# Designing a minibinder for an ATP synthase delta/epsilon subunit

The target was the ATP synthase F1 complex delta/epsilon subunit N-terminal domain-containing protein from Candidatus Roizmanbacteria.

Target sequence: MQDISVTIYGLESVLYKGNVNAITSINEKGKFDILPLHSNFISIVKDYLTLQLKDGSEKKFKLIQGVLKFTDNEASIFLGLEGLKE

Starting binder: NKLDELYNYLISIRDNKEAKGEDTSDIDDLILALKIIIKAVEALGELEDDEVIEERFGIFLDAIKDQAKQL

All structures and binding effects described here were computed, not measured.

## Helix 2 against the target's strands

Round 1 paired I36N with A63M, which, per the model, severely impaired recognition of the target. The binder's Ile36 had rested on target Gln65, Gly66, Val67 and Phe78, and its Ala63 on Ile42 and Lys69. The variant could not be placed reliably. Burying a polar amide or crowding a small site could each explain that.

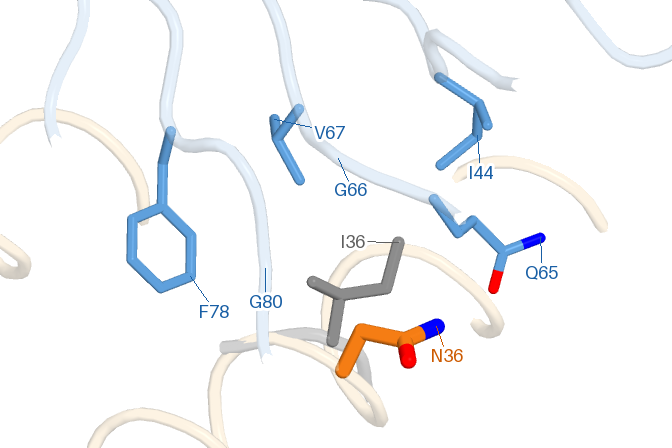
I36N laid onto the parent's pose near target Gln65, Gly66, Val67 and Phe78, with the old side chain gray, the new one orange and target residues blue. Each close-up shows one of several predicted models, with close polar atoms joined by dashes; the discussion ignores those that don't recur across predictions.

With A33S and R56A included, the round 2 binder was expected to fall far short of the parent, the best design so far. Its Ala33 had sat against target Val67, and Arg56 had hydrogen-bonded to the target's Leu11 backbone. No convincing complex emerged, so the two swaps could not be judged separately.

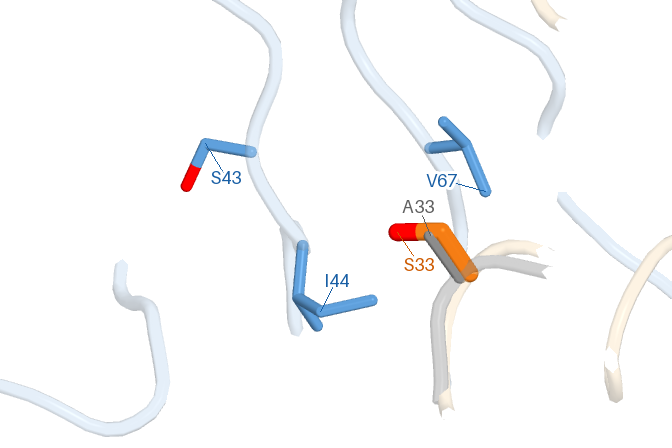
A33S laid onto the parent's pose, with target Ser43, Ile44 and Val67.

Compared with the parent, the round 3 binder carrying D29E and E46I showed a predicted gain in affinity. Its Asp29 had lain against target Glu28 and formed a salt bridge with target Lys29. Glutamate instead hydrogen-bonded to the target's Ser43 and Ile44 backbone, and packed against Ile44. Binder position 46, in a loop, made no lasting contact as either residue. The extra methylene at 29 seemed the likelier cause, and both swaps went into the new parent.

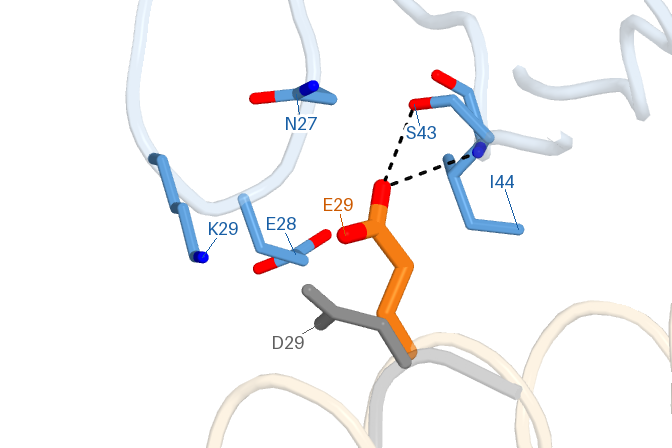
D29E with target Glu28, Lys29, Ser43 and Ile44.

In round 4, A33R and L44M sharply reduced predicted binding. The binder's Ala33 had faced target Val67, and its Leu44 target Leu11, but the variant found no dependable pose. I suspected the arginine, a long, charged group where a methyl had met a hydrophobic surface, though the methionine was not cleared.

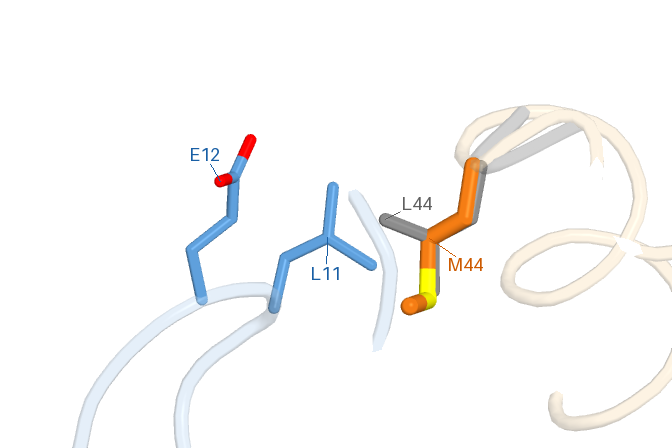
L44M laid onto the parent's pose, with target Leu11 and Glu12.

The computed verdict on round 5, E29D with L44A, was reduced binding. Aspartate lost the glutamate's hydrogen bonds and only grazed target Glu28 and Ile44, as though too short. The binder's Ala44 still met target Leu11, but its Gln67 lost a hydrogen bond to the target's Ile42 backbone.

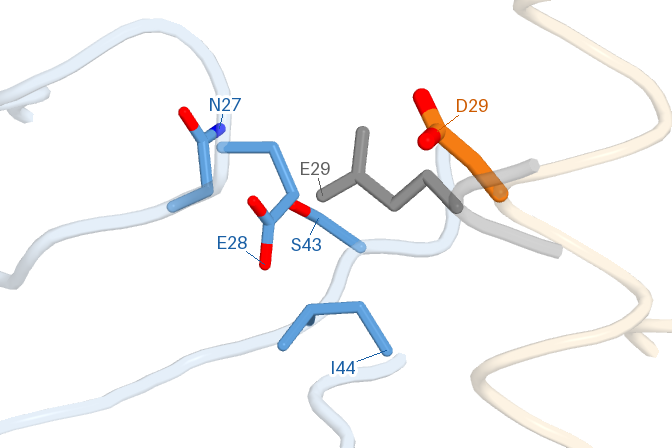
E29D with target Glu28, Ser43 and Ile44.

## The patch around target Phe78

Round 6 brought A33W and F57Y, which together greatly worsened modelled binding. The binder's Ala33 had packed on target Val67 and its Phe57 on Phe78; the variant had no trustworthy pose. An indole seemed hard to fit where a methyl had been.

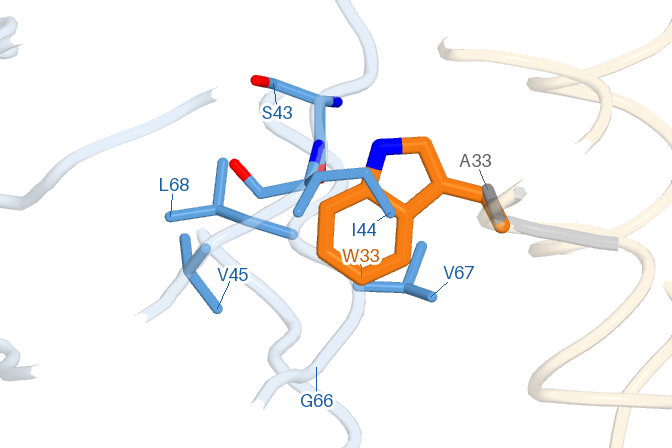
A33W laid onto the parent's pose, with target Ile44, Gly66 and Val67.

Round 7 tried F57Y alone, and per the model it enhanced recognition, which pointed to the tryptophan as the previous round's problem. Tyrosine kept the ring contact with target Phe78, while binder Ile37 gained Phe78 and binder Leu44 gained target Glu12. No hydrogen bond from the hydroxyl to the target appeared, so the benefit may have come from neighbors settling more closely. F57Y joined the parent.

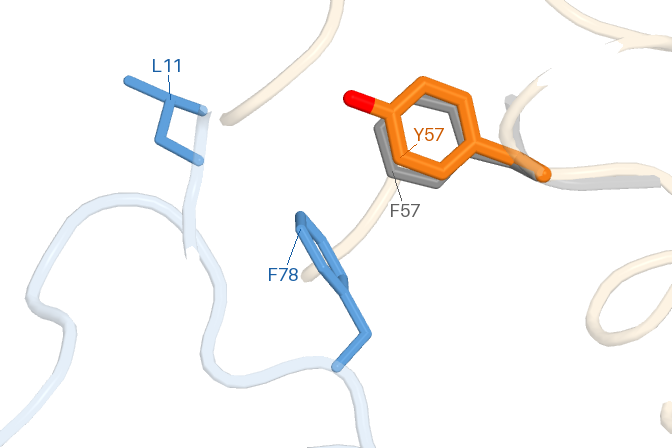
F57Y with target Leu11 and Phe78.

## Along helix 2

With E29L in place, the round 8 binder was predicted to underperform the parent. Leucine lay against target Ser43 and Ile44 but could make neither of the glutamate's hydrogen bonds. This single swap suggested that the site valued a polar tip beyond mere packing.

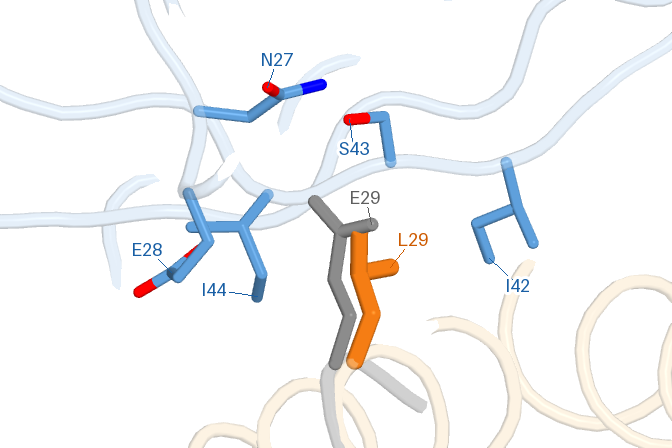
E29L with target Ser43 and Ile44.

Relative to the parent, round 9's E29I and A40M gave a large computed loss of affinity. Isoleucine touched target Glu28, Lys29, Ser43 and Ile44, again without hydrogen bonds. The binder's Met40 kept alanine's contact with target Phe78 and reached Leu11, but binder Ile36 and Ile37 both came off Phe78, and Phe60 left target Ile77. The methionine may have propped the surfaces apart.

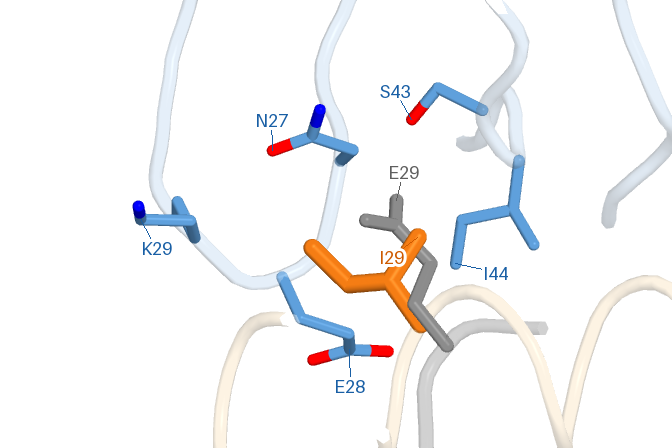
E29I with target Glu28, Lys29, Ser43 and Ile44.

In round 10, I36V and A43F reduced predicted binding. The shorter valine kept target Gln65, Val67 and Phe78 but lost Gly66, while the binder's Phe43 added target Leu11 to alanine's contact with Leu81. Binder Leu32 and Phe60 picked up contacts too, yet Ile37 slipped off Phe78. Gains around the edge apparently did not pay for a looser center.

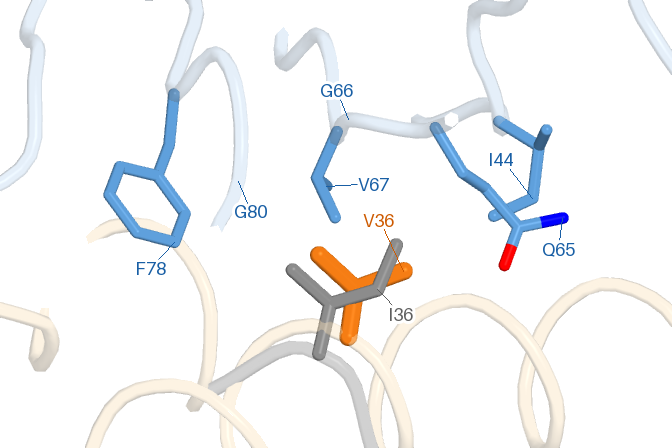
I36V with target Gln65, Gly66, Val67 and Phe78.

## Around target Ile42

The modelled verdict on I64Y with Q67F, in round 11, was much weaker binding. The binder's Tyr64 stayed on target Ile42, as isoleucine had. Its Phe67 spread over target Asn40, Phe41 and Ile42 but gave up glutamine's hydrogen bond to the Ile42 backbone. Helix 2 traded contacts as well, with Ile36 and Ala40 leaving target Phe78, so the rings may have shifted the whole fit.

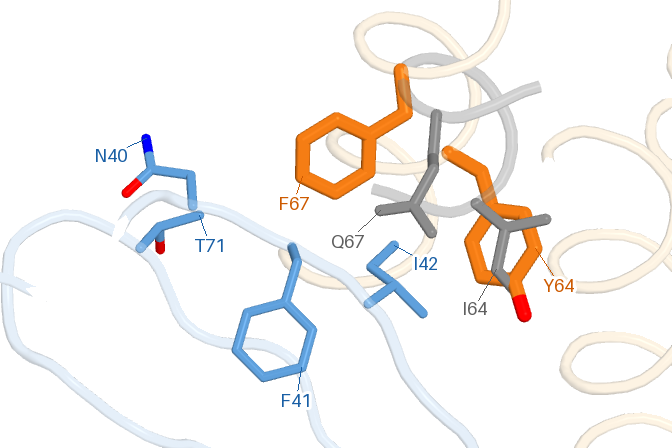
Q67F and I64Y with target Asn40, Phe41 and Ile42.

Round 12 combined L30Q and Q67I, which were also predicted to weaken binding greatly. Binder position 30 only brushed target Ile42, before and after. Ile67 packed on target Phe41 and Ile42 without the backbone hydrogen bond. That loss was common to both replacements of Gln67, making it a plausible cause, although neither was tested alone.

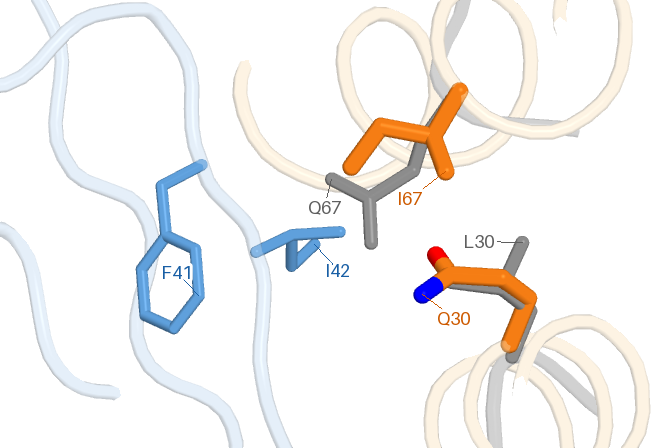
Q67I and L30Q with target Phe41 and Ile42.

Per the model, round 13's K39R and A63G left recognition about the same. The binder's Lys39 had skimmed target Leu81, whereas arginine hydrogen-bonded to target Gln65. Glycine surrendered most of alanine's packing on target Ile42 and Lys69, and binder Ile59 exchanged packing on Lys69 for a hydrogen bond through its own backbone. Gains and losses may have cancelled, and the parent was kept.

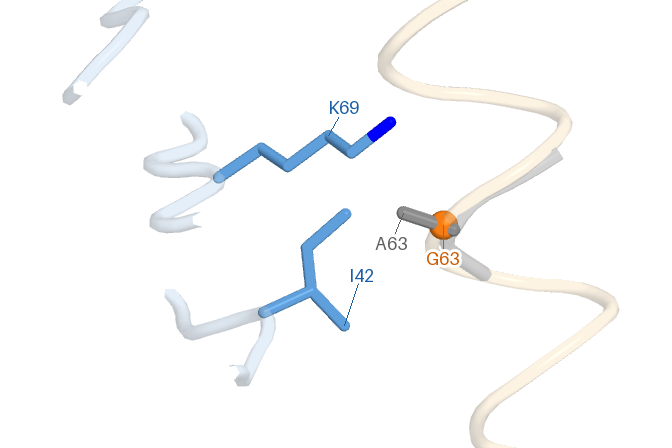
A63G with target Ile42 and Lys69.

## The start of helix 2, and helix 1

Carrying S25K and D26L, the round 14 binder was expected to trail the parent badly. Its Asp26 had formed a salt bridge with target Lys29, which Ser25 just touched, and neither replacement held a contact. Removing an acid and adding a base beside a target lysine probably made the electrostatics unfavorable.

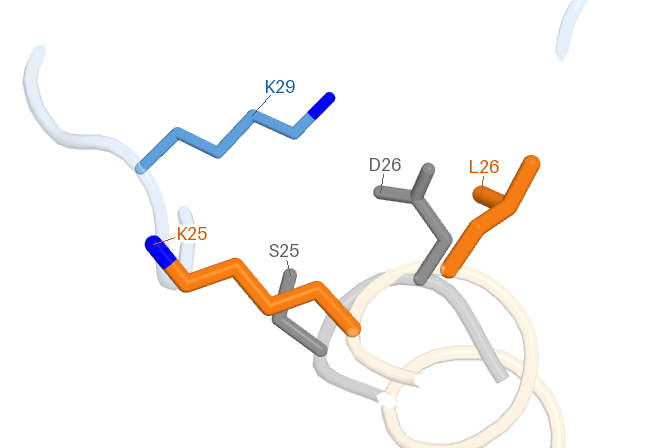
D26L and S25K with target Lys29.

Against the parent, K2M in round 15 showed essentially no change in predicted affinity. This helix 1 position made no lasting target contact as lysine or methionine, and the swap was not kept.

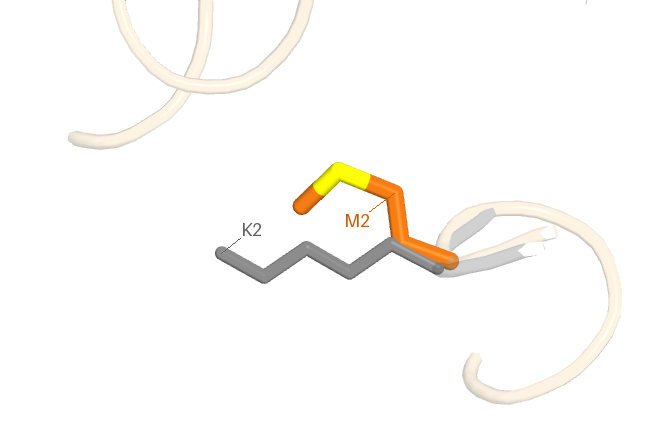
K2M, with no target residue close enough to draw.

## The middle of helix 2

In round 16, L32Q did not appreciably alter computed binding. Glutamine preserved leucine's packing on target Ile44 and added a hydrogen bond to target Gln65, perhaps offsetting its greater polarity. The parent stayed as it was.

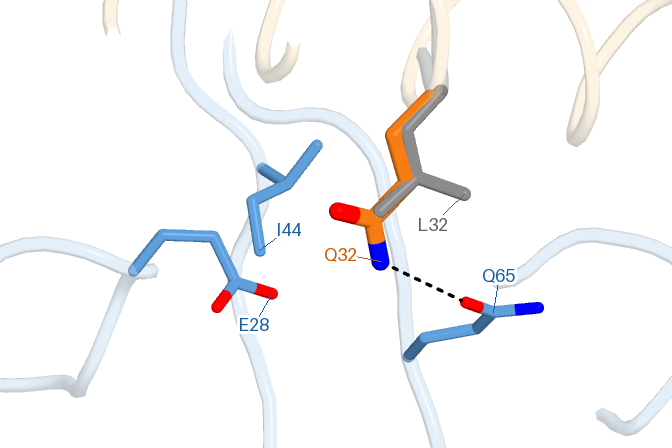
L32Q with target Glu28, Ile44 and Gln65.

The predicted verdict on A33S alone, in round 17, was reduced binding. Serine sat against target Val67 just as alanine had, so the contacts did not explain the drop. My inference was that a hydroxyl was costly to bury there, which, with the arginine and tryptophan results, suggested a small, nonpolar site.

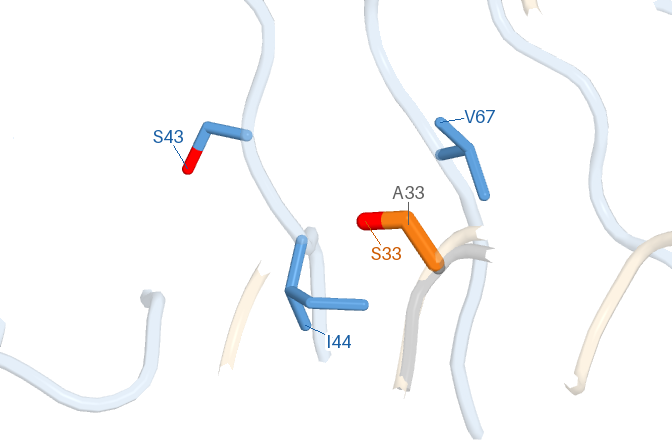
A33S with target Ser43, Ile44 and Val67.

## What the target wants

The best design was the round 7 binder, carrying D29E, E46I and F57Y. It had a confidently modelled interface and was predicted to bind far better than the start.

Its sequence: NKLDELYNYLISIRDNKEAKGEDTSDIDELILALKIIIKAVEALGILEDDEVIEERYGIFLDAIKDQAKQL

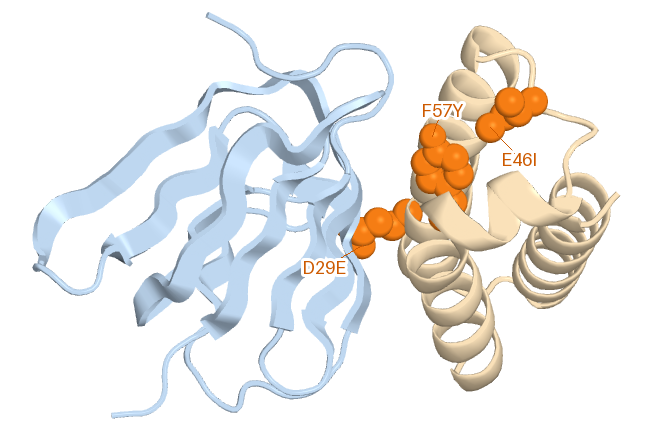
The final complex, with the target pale blue, the binder pale orange and the side chains that differ from the start as orange spheres.

The predictions favored a close-fitting hydrophobic center on target Val67 and Phe78, supplied by binder Ala33, Ile36, Ile37, Ala40, Tyr57 and Phe60. Tyrosine outdid phenylalanine at 57, and alanine outdid serine at 33. Around them, binder Ala43 and Leu44 covered target Leu81 and Leu11, while Ile59, Ala63 and Ile64 covered Lys69 and Ile42.

At the rim they favored three polar binder residues: Asp26 for target Lys29, Glu29 for Ser43 and the Ile44 backbone, and Gln67 for the Ile42 backbone. Binder positions 2 and 32 tolerated the swaps tried, as did 39 and 63 together.

The changes to avoid, on these predictions, were bulk at 33 or 40, a smaller or polar residue at 36, and hydrophobic replacements for the three polar anchors. Most of that evidence came from paired swaps, so the firmest lessons were glutamate at 29, alanine at 33 and tyrosine at 57.